# Antibody substitutions against a Bradyrhizobium WGR domain-containing protein

Our target is a WGR domain-containing protein from an unclassified Bradyrhizobium.

Target sequence, possibly a single domain: MALQFHRAVEHLEVWSASSNGFSFVITYESPNGPGFHGRPGYMASWRPLRVSKGATKIGGSPFDTFAQAEEACNAMLMHLQTHR

Starting antibody Fv, with heavy (HC) and light (LC) chains each numbered sequentially: VH: DVQLQESGPSLVKPSQTLSLTCSVTGDSSEDSLYSWIRKFPGNRLEYMGYVFLDWFTKYNPSLKSRISITRDTSKNQYYLDLNSVTTEDTATYYCANLSRHYWGQGTLVTVSA VL: DIVLTQSPATLSVTPGNSVSLSCRASQSVGNLAHWYQQKSHESPRLLIKAVSTLLSGIPSRFSGSGSGTDFTLSINSVETEDFGMYFCQQSGGGHITFGGGTKLEIK

A model of the two together, with the target as the first chain:
């Protein structure tokens, strides 16, 4: 089951999706923007819904394209579903 | 009708933590994004950061070691904490919902010895 | 940071006359430039998004134009309620900065 990302605010580069008790967020990091972490690209993070634990960055971030970030999120979802 | 109202101390001493609350009425959306913006003397505006959902935050890099933005969903309140303030943090602080284009009235915080 | 430079800093105008306010970005922001009005003792109010799209309830005497690095807010036949501060804002590349503002005041 593929995650369906939607843009949270029309003029900000932040997207979210959730499935099977997990929440995912993708953001774009720019050299001149808030949250810059060395290279521009798409950053992906996840956490379980309804749990007061911190978020986990998805390995391979930042990604060059949104599609690569989506693929990483879907791969993480599949992993989380099989290792609960 | 959405209403945003900032509250907190009007005077904070240097080196202390500035803590503000944004109380939201009329908006029950769980996927809203709430921001803090401040206006310095001399009319300069600075975007400070946001909280999205109840867990994802993004901060202005110039503030990232000092700032925390959090949400209490049960109270529909959003919080700004700014650590280790100096007189340069004197400003009017606003909370805003960027997706619906609502701003609070703003609250002046003076940092003075 | 993308720096937005607004000119002039202060613009004095007789009501009924038309004005243009300039905003220049240090790097291209595409069409992700926006305009706010802030009157005395009020919160900022979004007037125009994405260069030229007026928000609901904003009078048609306001218009915006430009692209890339050079943006203009125009007010045809300024009215007394239009005096105050005007800020441009950009959201290109996932970050937000504001211009230094233009004060529109009565001549």
């Amino acid at each position: 089951m593929a995650l369906q990302f939607h843009r949270a605010v029309e003029h900000l580069e932040v997207w979210s999706a959730s499935s099977n008790g997990f929440s995912f967020v993708i953001t774009y990091e720019s050299p001149n923007g808030p949250g810059f972490h060395g290279r521009p690209g798409y950053m992906a993070s996840w956490r379980p819904l309804r749990v007061s634990k911190g978020a986990t960055k998805i390995g391979g971030s930042p990604f060059d394209t949104f599609a690569q970030a989506e693929e990483a999120c879907n791969a993480m979802l599949m992993h989380l579903q099989t290792h609960r | 009708d959405v209403q945003l109202q900032e509250s907190g101390p009007s005077l904070v001493k240097p080196s202390q933590t500035l803590s503000l609350t944004c109380s939201v009425t009329g908006d029950s959306s769980e996927d809203s994004l709430y921001s803090w913006i401040r206006k310095f003397p001399g009319n300069r505006l600075e975007y400070m950061g946001y909280v999205f959902l109840d867990w994802f935050t993004k901060y202005n890099p110039s503030l990232k070691s000092r700032i925390s933005i959090t949400r209490d969903t049960s109270k529909n309140q959003y919080y700004l904490d700014l650590n280790s303030v100096t007189t340069e943090d004197t400003a009017t602080y606003y909370c805003a919902n960027l997706s619906r284009h609502y701003w609070g009235q703003g609250t002046l915080v003076t940092v003075s010895a | 940071d993308i720096v937005l430079t607004q000119s002039p800093a202060t613009l004095s105008v007789t009501p009924g006359n038309s004005v243009s306010l300039s905003c220049r970005a240090s790097q291209s922001v595409g069409n992700l430039a926006h305009w706010y009005q802030q009157k005395s003792h009020e919160s900022p109010r979004l007037l125009i998004k994405a260069v030229s799209t007026l928000l609901s309830g904003i009078p048609s005497r306001f218009s915006g134009s430009g692209s890339g690095t050079d943006f203009t807010l125009s007010i045809n036949s300024v009215e007394t309620e239009d005096f105050g501060m005007y800020f441009c804002q950009q959201s290109g590349g996932g970050h937000i900065t504001f211009g230094g503002g233009t004060k529109l005041e009565i001549k």

Every structure and effect we discuss comes from a computer prediction, not a measurement.

## 1. HC L53K and LC H95P

We begin with HC Leu53 in CDR-H2, which grazes target Ser16, Ser23 and Val25, and LC His95 in CDR-L3, which rests on target Gly33 and Pro34 and hydrogen-bonds to the Asn32 backbone.

Predicted binding is weaker, and no reliable pose emerges. Proline cannot supply histidine's hydrogen bond, but the new lysine could equally be responsible.

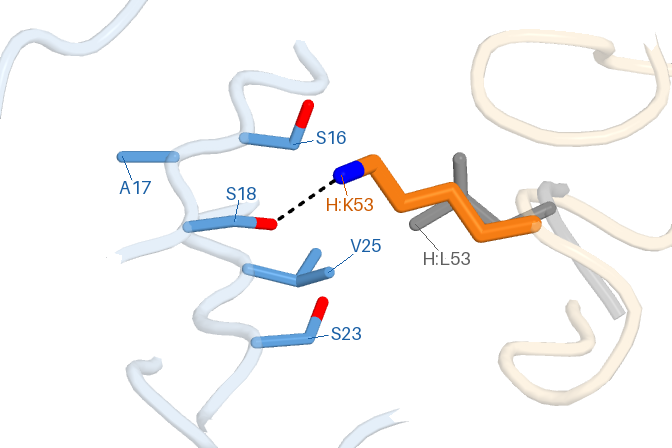
HC L53K near target Ser16, Ser23 and Val25, with the old side chain gray, the new one orange and target residues blue. Each close-up shows one of several predicted models, with close polar atoms joined by dashes; the description keeps to bonds found in a majority of the models.

## 2. HC K58Y and HC L98N

HC Lys58, in CDR-H2, lies against target Pro34. HC Leu98, in CDR-H3, brushes target His11 and Leu12.

Together the substitutions are predicted to be strongly deleterious. The model cannot place this variant confidently, so we have no contacts to explain the loss. We keep the starting design.

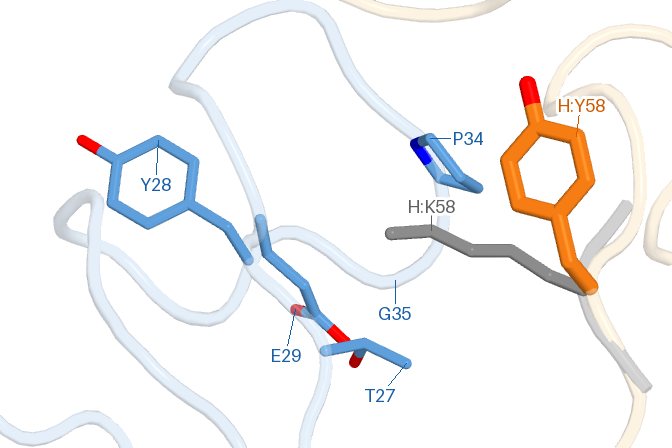
HC K58Y beside target Tyr28, Glu29 and Pro34.

## 3. HC F52Y and LC G92R

HC Phe52, in CDR-H2, sits on target Ala8, Val14, Ser16 and Val25. LC Gly92, in CDR-L3, has no consistent contact.

Predicted binding is stronger, and this variant becomes the parent. HC Tyr52 preserves the packing and adds a hydrogen bond to target Ser16. LC Arg92 just reaches target Glu13 and Tyr28, while the neighboring LC Gly93 gains a backbone hydrogen bond to Glu13. Either substitution, or both, could account for the gain.

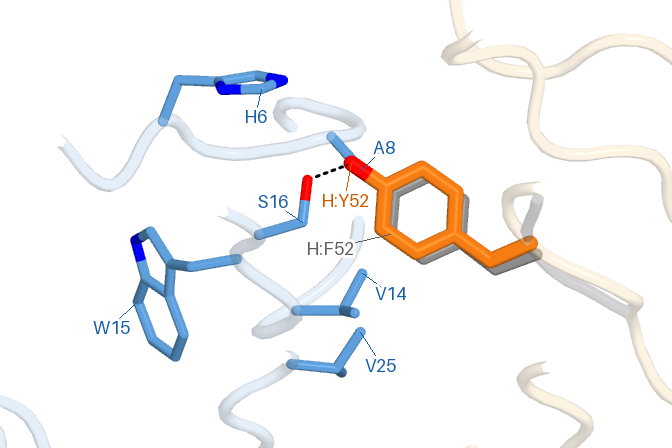
HC F52Y among target Ala8, Val14, Ser16 and Val25.

## 4. HC D31N

Next comes CDR-H1, where HC Asp31 hydrogen-bonds to target His6.

Replacing the acid with an amide is predicted to be neutral, so the parent stays. HC Asn31 makes no lasting contact, which suggests that the bond contributes little.

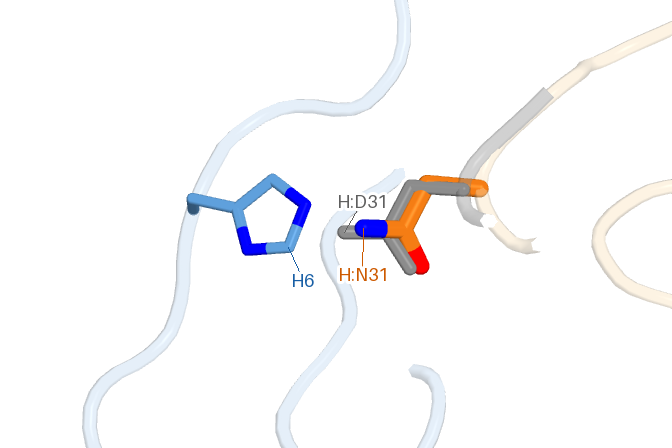
HC D31N near target His6.

## 5. HC L33F and HC Y52N

HC Leu33, in CDR-H1, packs against target Val9 and Leu12. HC Tyr52 covers the patch around target Val14 and bonds to Ser16.

Here predicted binding is far weaker, with no trustworthy pose. Asparagine may leave the largely nonpolar patch uncovered, or phenylalanine may crowd its neighbors; the pair cannot tell us which.

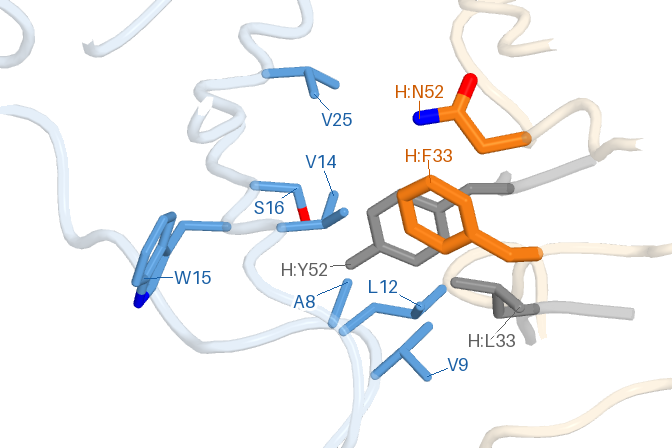
HC L33F and Y52N with target Val9, Leu12, Val14 and Ser16.

## 6. HC Y52L and LC L32N

Now leucine replaces HC Tyr52 on that same patch, and asparagine replaces LC Leu32, a CDR-L1 residue resting on target Glu13.

The combination is predicted to be deleterious. HC Leu52 retains target Ala8 and Val25 but loses Val14 and Ser16. LC Asn32 leaves target Glu13 and only skims His11. Although HC Asp31 now packs on target His6, both substituted sites give up contacts, and both may matter.

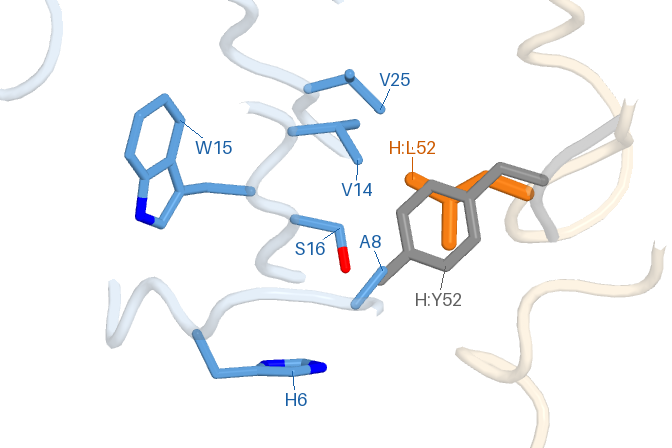
HC Y52L with target Ala8, Val14, Ser16 and Val25.

## 7. LC G93N

LC Gly93 uses its backbone to hydrogen-bond with target Glu13 and Ser30.

Predicted binding is essentially unchanged, and we keep glycine. LC Asn93 retains the Glu13 bond and packs on target Tyr28 and Ser30, though without the Ser30 bond. HC Lys58 also bonds to the target Tyr28 backbone. Gains and losses may simply cancel.

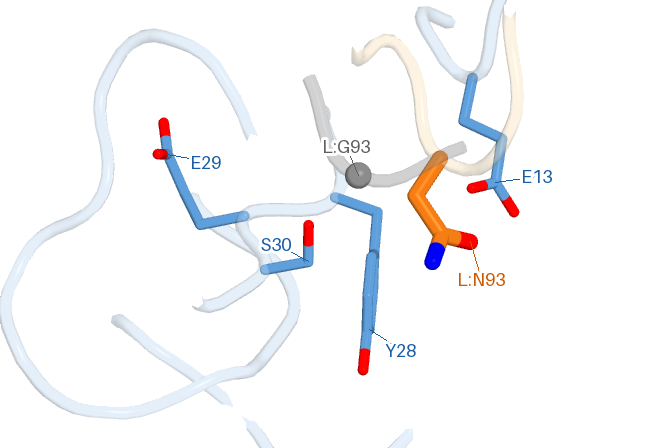
LC G93N beside target Glu13, Tyr28 and Ser30.

## 8. HC D54I and HC H101G

HC Asp54, in CDR-H2, lightly touches target Arg47, while HC His101, in CDR-H3, has no regular partner.

For this pair, predicted binding is weaker. Neither new residue holds a contact, and HC Asp31 loses its bond to target His6. These small changes explain little. Removing an acid near arginine might cost attraction, or glycine might loosen CDR-H3.

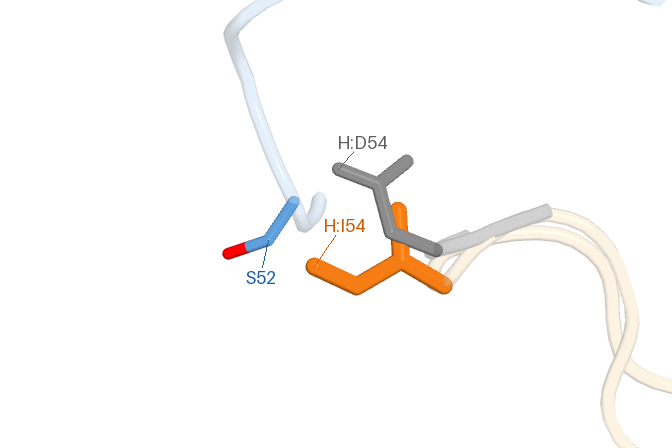
HC D54I near target Ser52.

## 9. HC W55M

HC Trp55, in CDR-H2, hydrogen-bonds to target Ser23 and packs against it, along with Val25, Ser45, Trp46, Arg47 and Ala55.

Methionine is predicted to be severely deleterious, leaving no dependable pose. This is a single substitution, so we can assign the loss. A flexible chain probably cannot replace the broad indole ring, and it lacks the ring's hydrogen-bond donor.

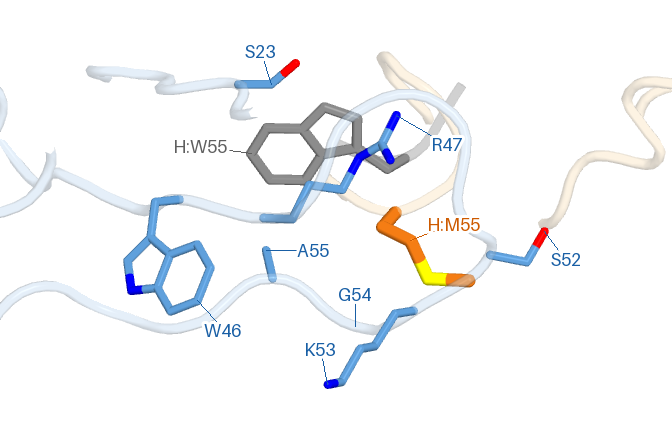
HC W55M with target Ser23, Trp46, Arg47 and Ala55.

## 10. HC Y50F

Also in CDR-H2, HC Tyr50 makes glancing contact with target Val14 and Thr27.

Removing its hydroxyl is predicted to be neutral, and the parent keeps tyrosine. HC Phe50 packs on target Val14, while the bond from HC Asp31 to target His6 disappears. The hydroxyl seems dispensable here.

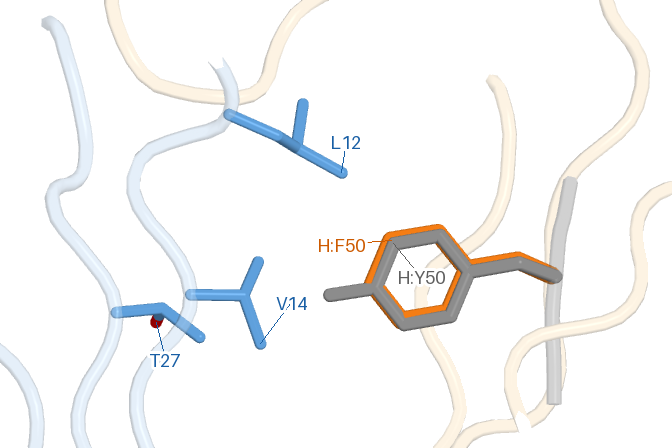
HC Y50F near target Leu12, Val14 and Thr27.

## 11. HC L98E

We return to HC Leu98, which in this parent only grazes target Val9 and His11.

Glutamate is predicted to be beneficial, and we carry it forward. HC Glu98 packs on target His11 and hydrogen-bonds to it, plausibly because a long, acidic side chain suits the imidazole. The earlier asparagine is shorter and uncharged, but came with another substitution, so the comparison is imperfect.

Elsewhere, LC Arg92 gains a salt bridge with target Glu13 and packing on Tyr28, which may also help. HC Asp31 lets go of target His6.

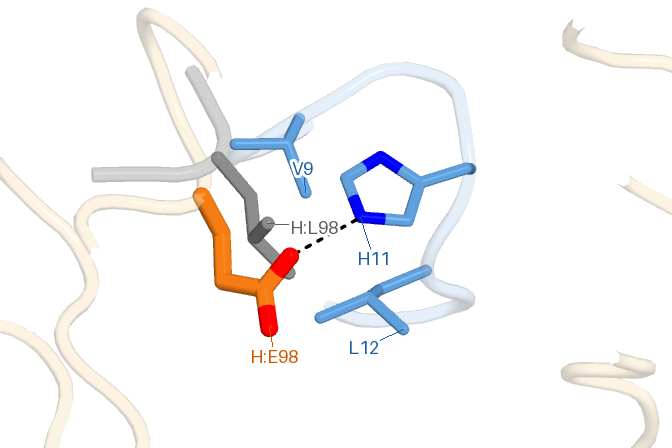
HC L98E beside target Val9, His11 and Leu12.

## 12. HC Y52M

This time HC Tyr52, with its packing and its bond to target Ser16, is replaced alone.

With methionine, predicted binding is weaker. HC Met52 still touches target Ala8, Val14 and Val25, but not Ser16. HC Asp54 also loses a salt bridge to target Arg47, and HC Lys58 comes off target Pro34. As the leucine variant hinted, hydrophobicity alone seems insufficient: the rigid ring, the hydroxyl or both probably count.

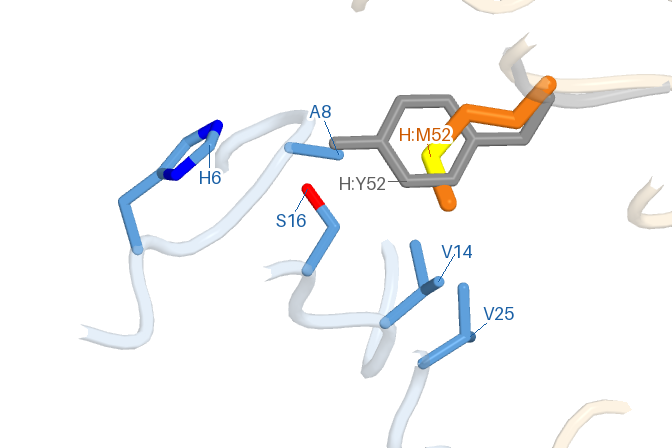
HC Y52M among target Ala8, Val14, Ser16 and Val25.

## 13. HC H101D

In the current parent, HC His101 makes marginal contact with target His11.

Aspartate leaves predicted binding about the same and is not adopted. It finds no stable partner, and HC Lys58 loses its packing on target Pro34. This position appears peripheral.

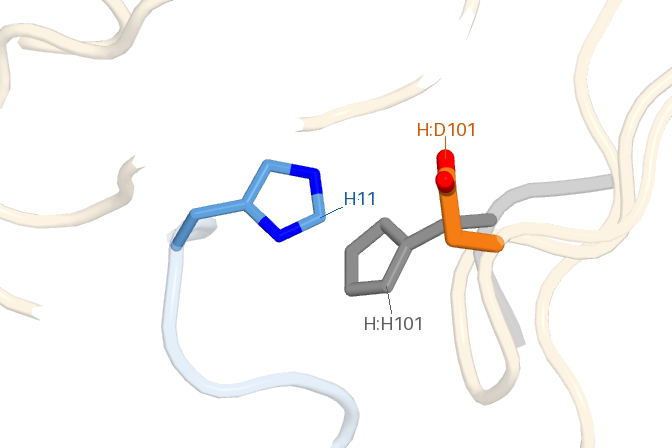
HC H101D near target His11.

## 14. HC K58N

HC Lys58 now forms a salt bridge with target Glu29 as well as lying against Pro34.

Predicted binding is stronger with asparagine, giving us a new parent. HC Asn58 keeps the Pro34 contact without the salt bridge, and LC Gly93 gains a backbone hydrogen bond to target Ser30. The contacts only partly explain this. Perhaps a compact side chain lets the target loop settle, which would also fit the earlier result with bulky tyrosine, though that variant had a second substitution.

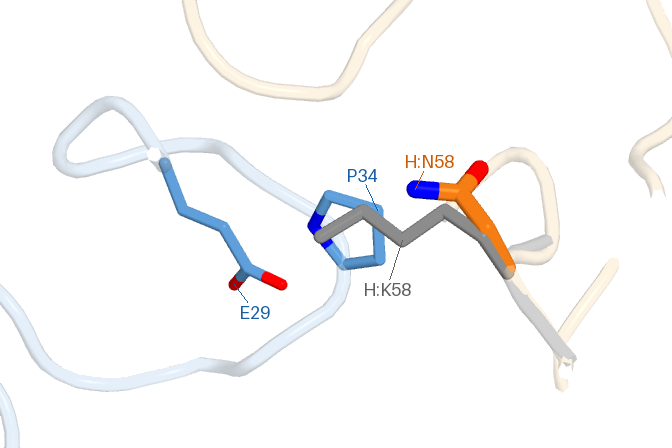
HC K58N near target Glu29 and Pro34.

## 15. HC Y34W and LC G94N

HC Tyr34, in CDR-H1, has no persistent target contact. LC Gly94, in CDR-L3, skims target Tyr28, Glu29 and Pro34.

The pair is predicted to be neutral, so the parent stands. HC Trp34 stays clear of the target. LC Asn94 hydrogen-bonds to the backbones of target Glu13 and Tyr28 and packs on Pro34, and new packing appears at target Gly33 and His11. However, HC Glu98 loses its packing on His11, and LC Gly93 loses a bond to target Ser30. New contacts may just be displacing old ones.

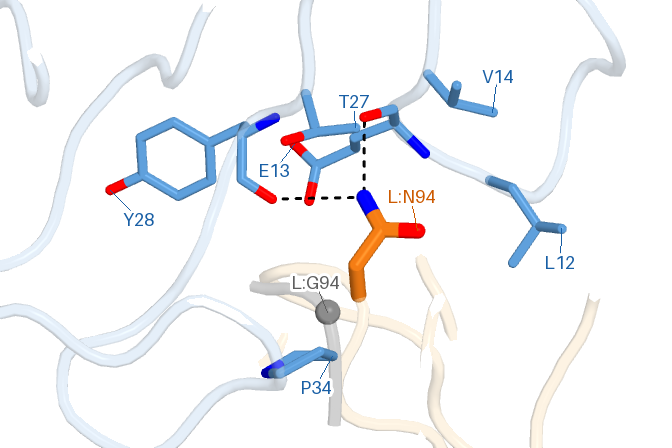
LC G94N with target Glu13, Tyr28 and Pro34.

## What this target wants from a binder

The best design is variant 14, carrying HC F52Y, K58N and L98E with LC G92R. Its modelled interface is confident, and its predicted binding is far stronger than at the start.

Final sequence: VH: DVQLQESGPSLVKPSQTLSLTCSVTGDSSEDSLYSWIRKFPGNRLEYMGYVYLDWFTNYNPSLKSRISITRDTSKNQYYLDLNSVTTEDTATYYCANESRHYWGQGTLVTVSA VL: DIVLTQSPATLSVTPGNSVSLSCRASQSVGNLAHWYQQKSHESPRLLIKAVSTLLSGIPSRFSGSGSGTDFTLSINSVETEDFGMYFCQQSRGGHITFGGGTKLEIK

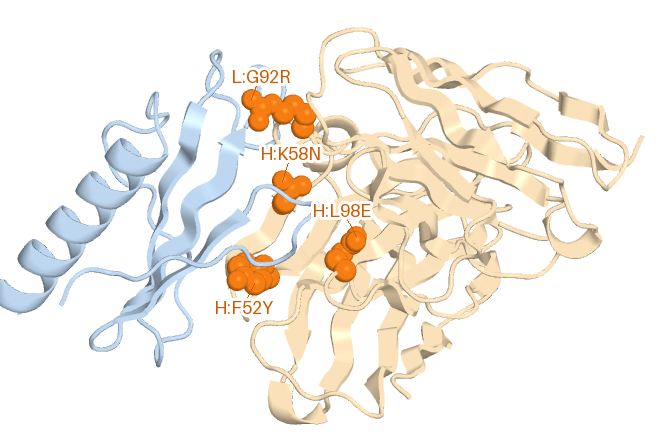
The final complex, with the target pale blue, the binder pale orange and side chains that differ from the start as orange spheres.

The predictions favor aromatic CDR-H2 residues on the target's strands: HC Trp55 across Ser23, Val25 and Ser45 to Arg47, and HC Tyr52 over Ala8 and Val14, bonding to Ser16. HC Phe56, never varied, packs alongside them.

At the target loop spanning His11 to Glu13, they favor an acid at HC 98 for His11. Nonpolar HC Leu33, HC Tyr50 and LC Ile96 meet Leu12, while LC Arg92 pairs with Glu13, although its benefit is never isolated. Beside target Pro34, a compact, neutral amide at HC 58 is preferred to lysine.

They argue against trading the rings at HC 52 and 55 for flexible side chains. The substitutions at HC 31 and 50, aspartate at HC 101 and the added contacts at LC 93 and 94 bring no clear predicted gain, so avoid judging a design by its contacts alone.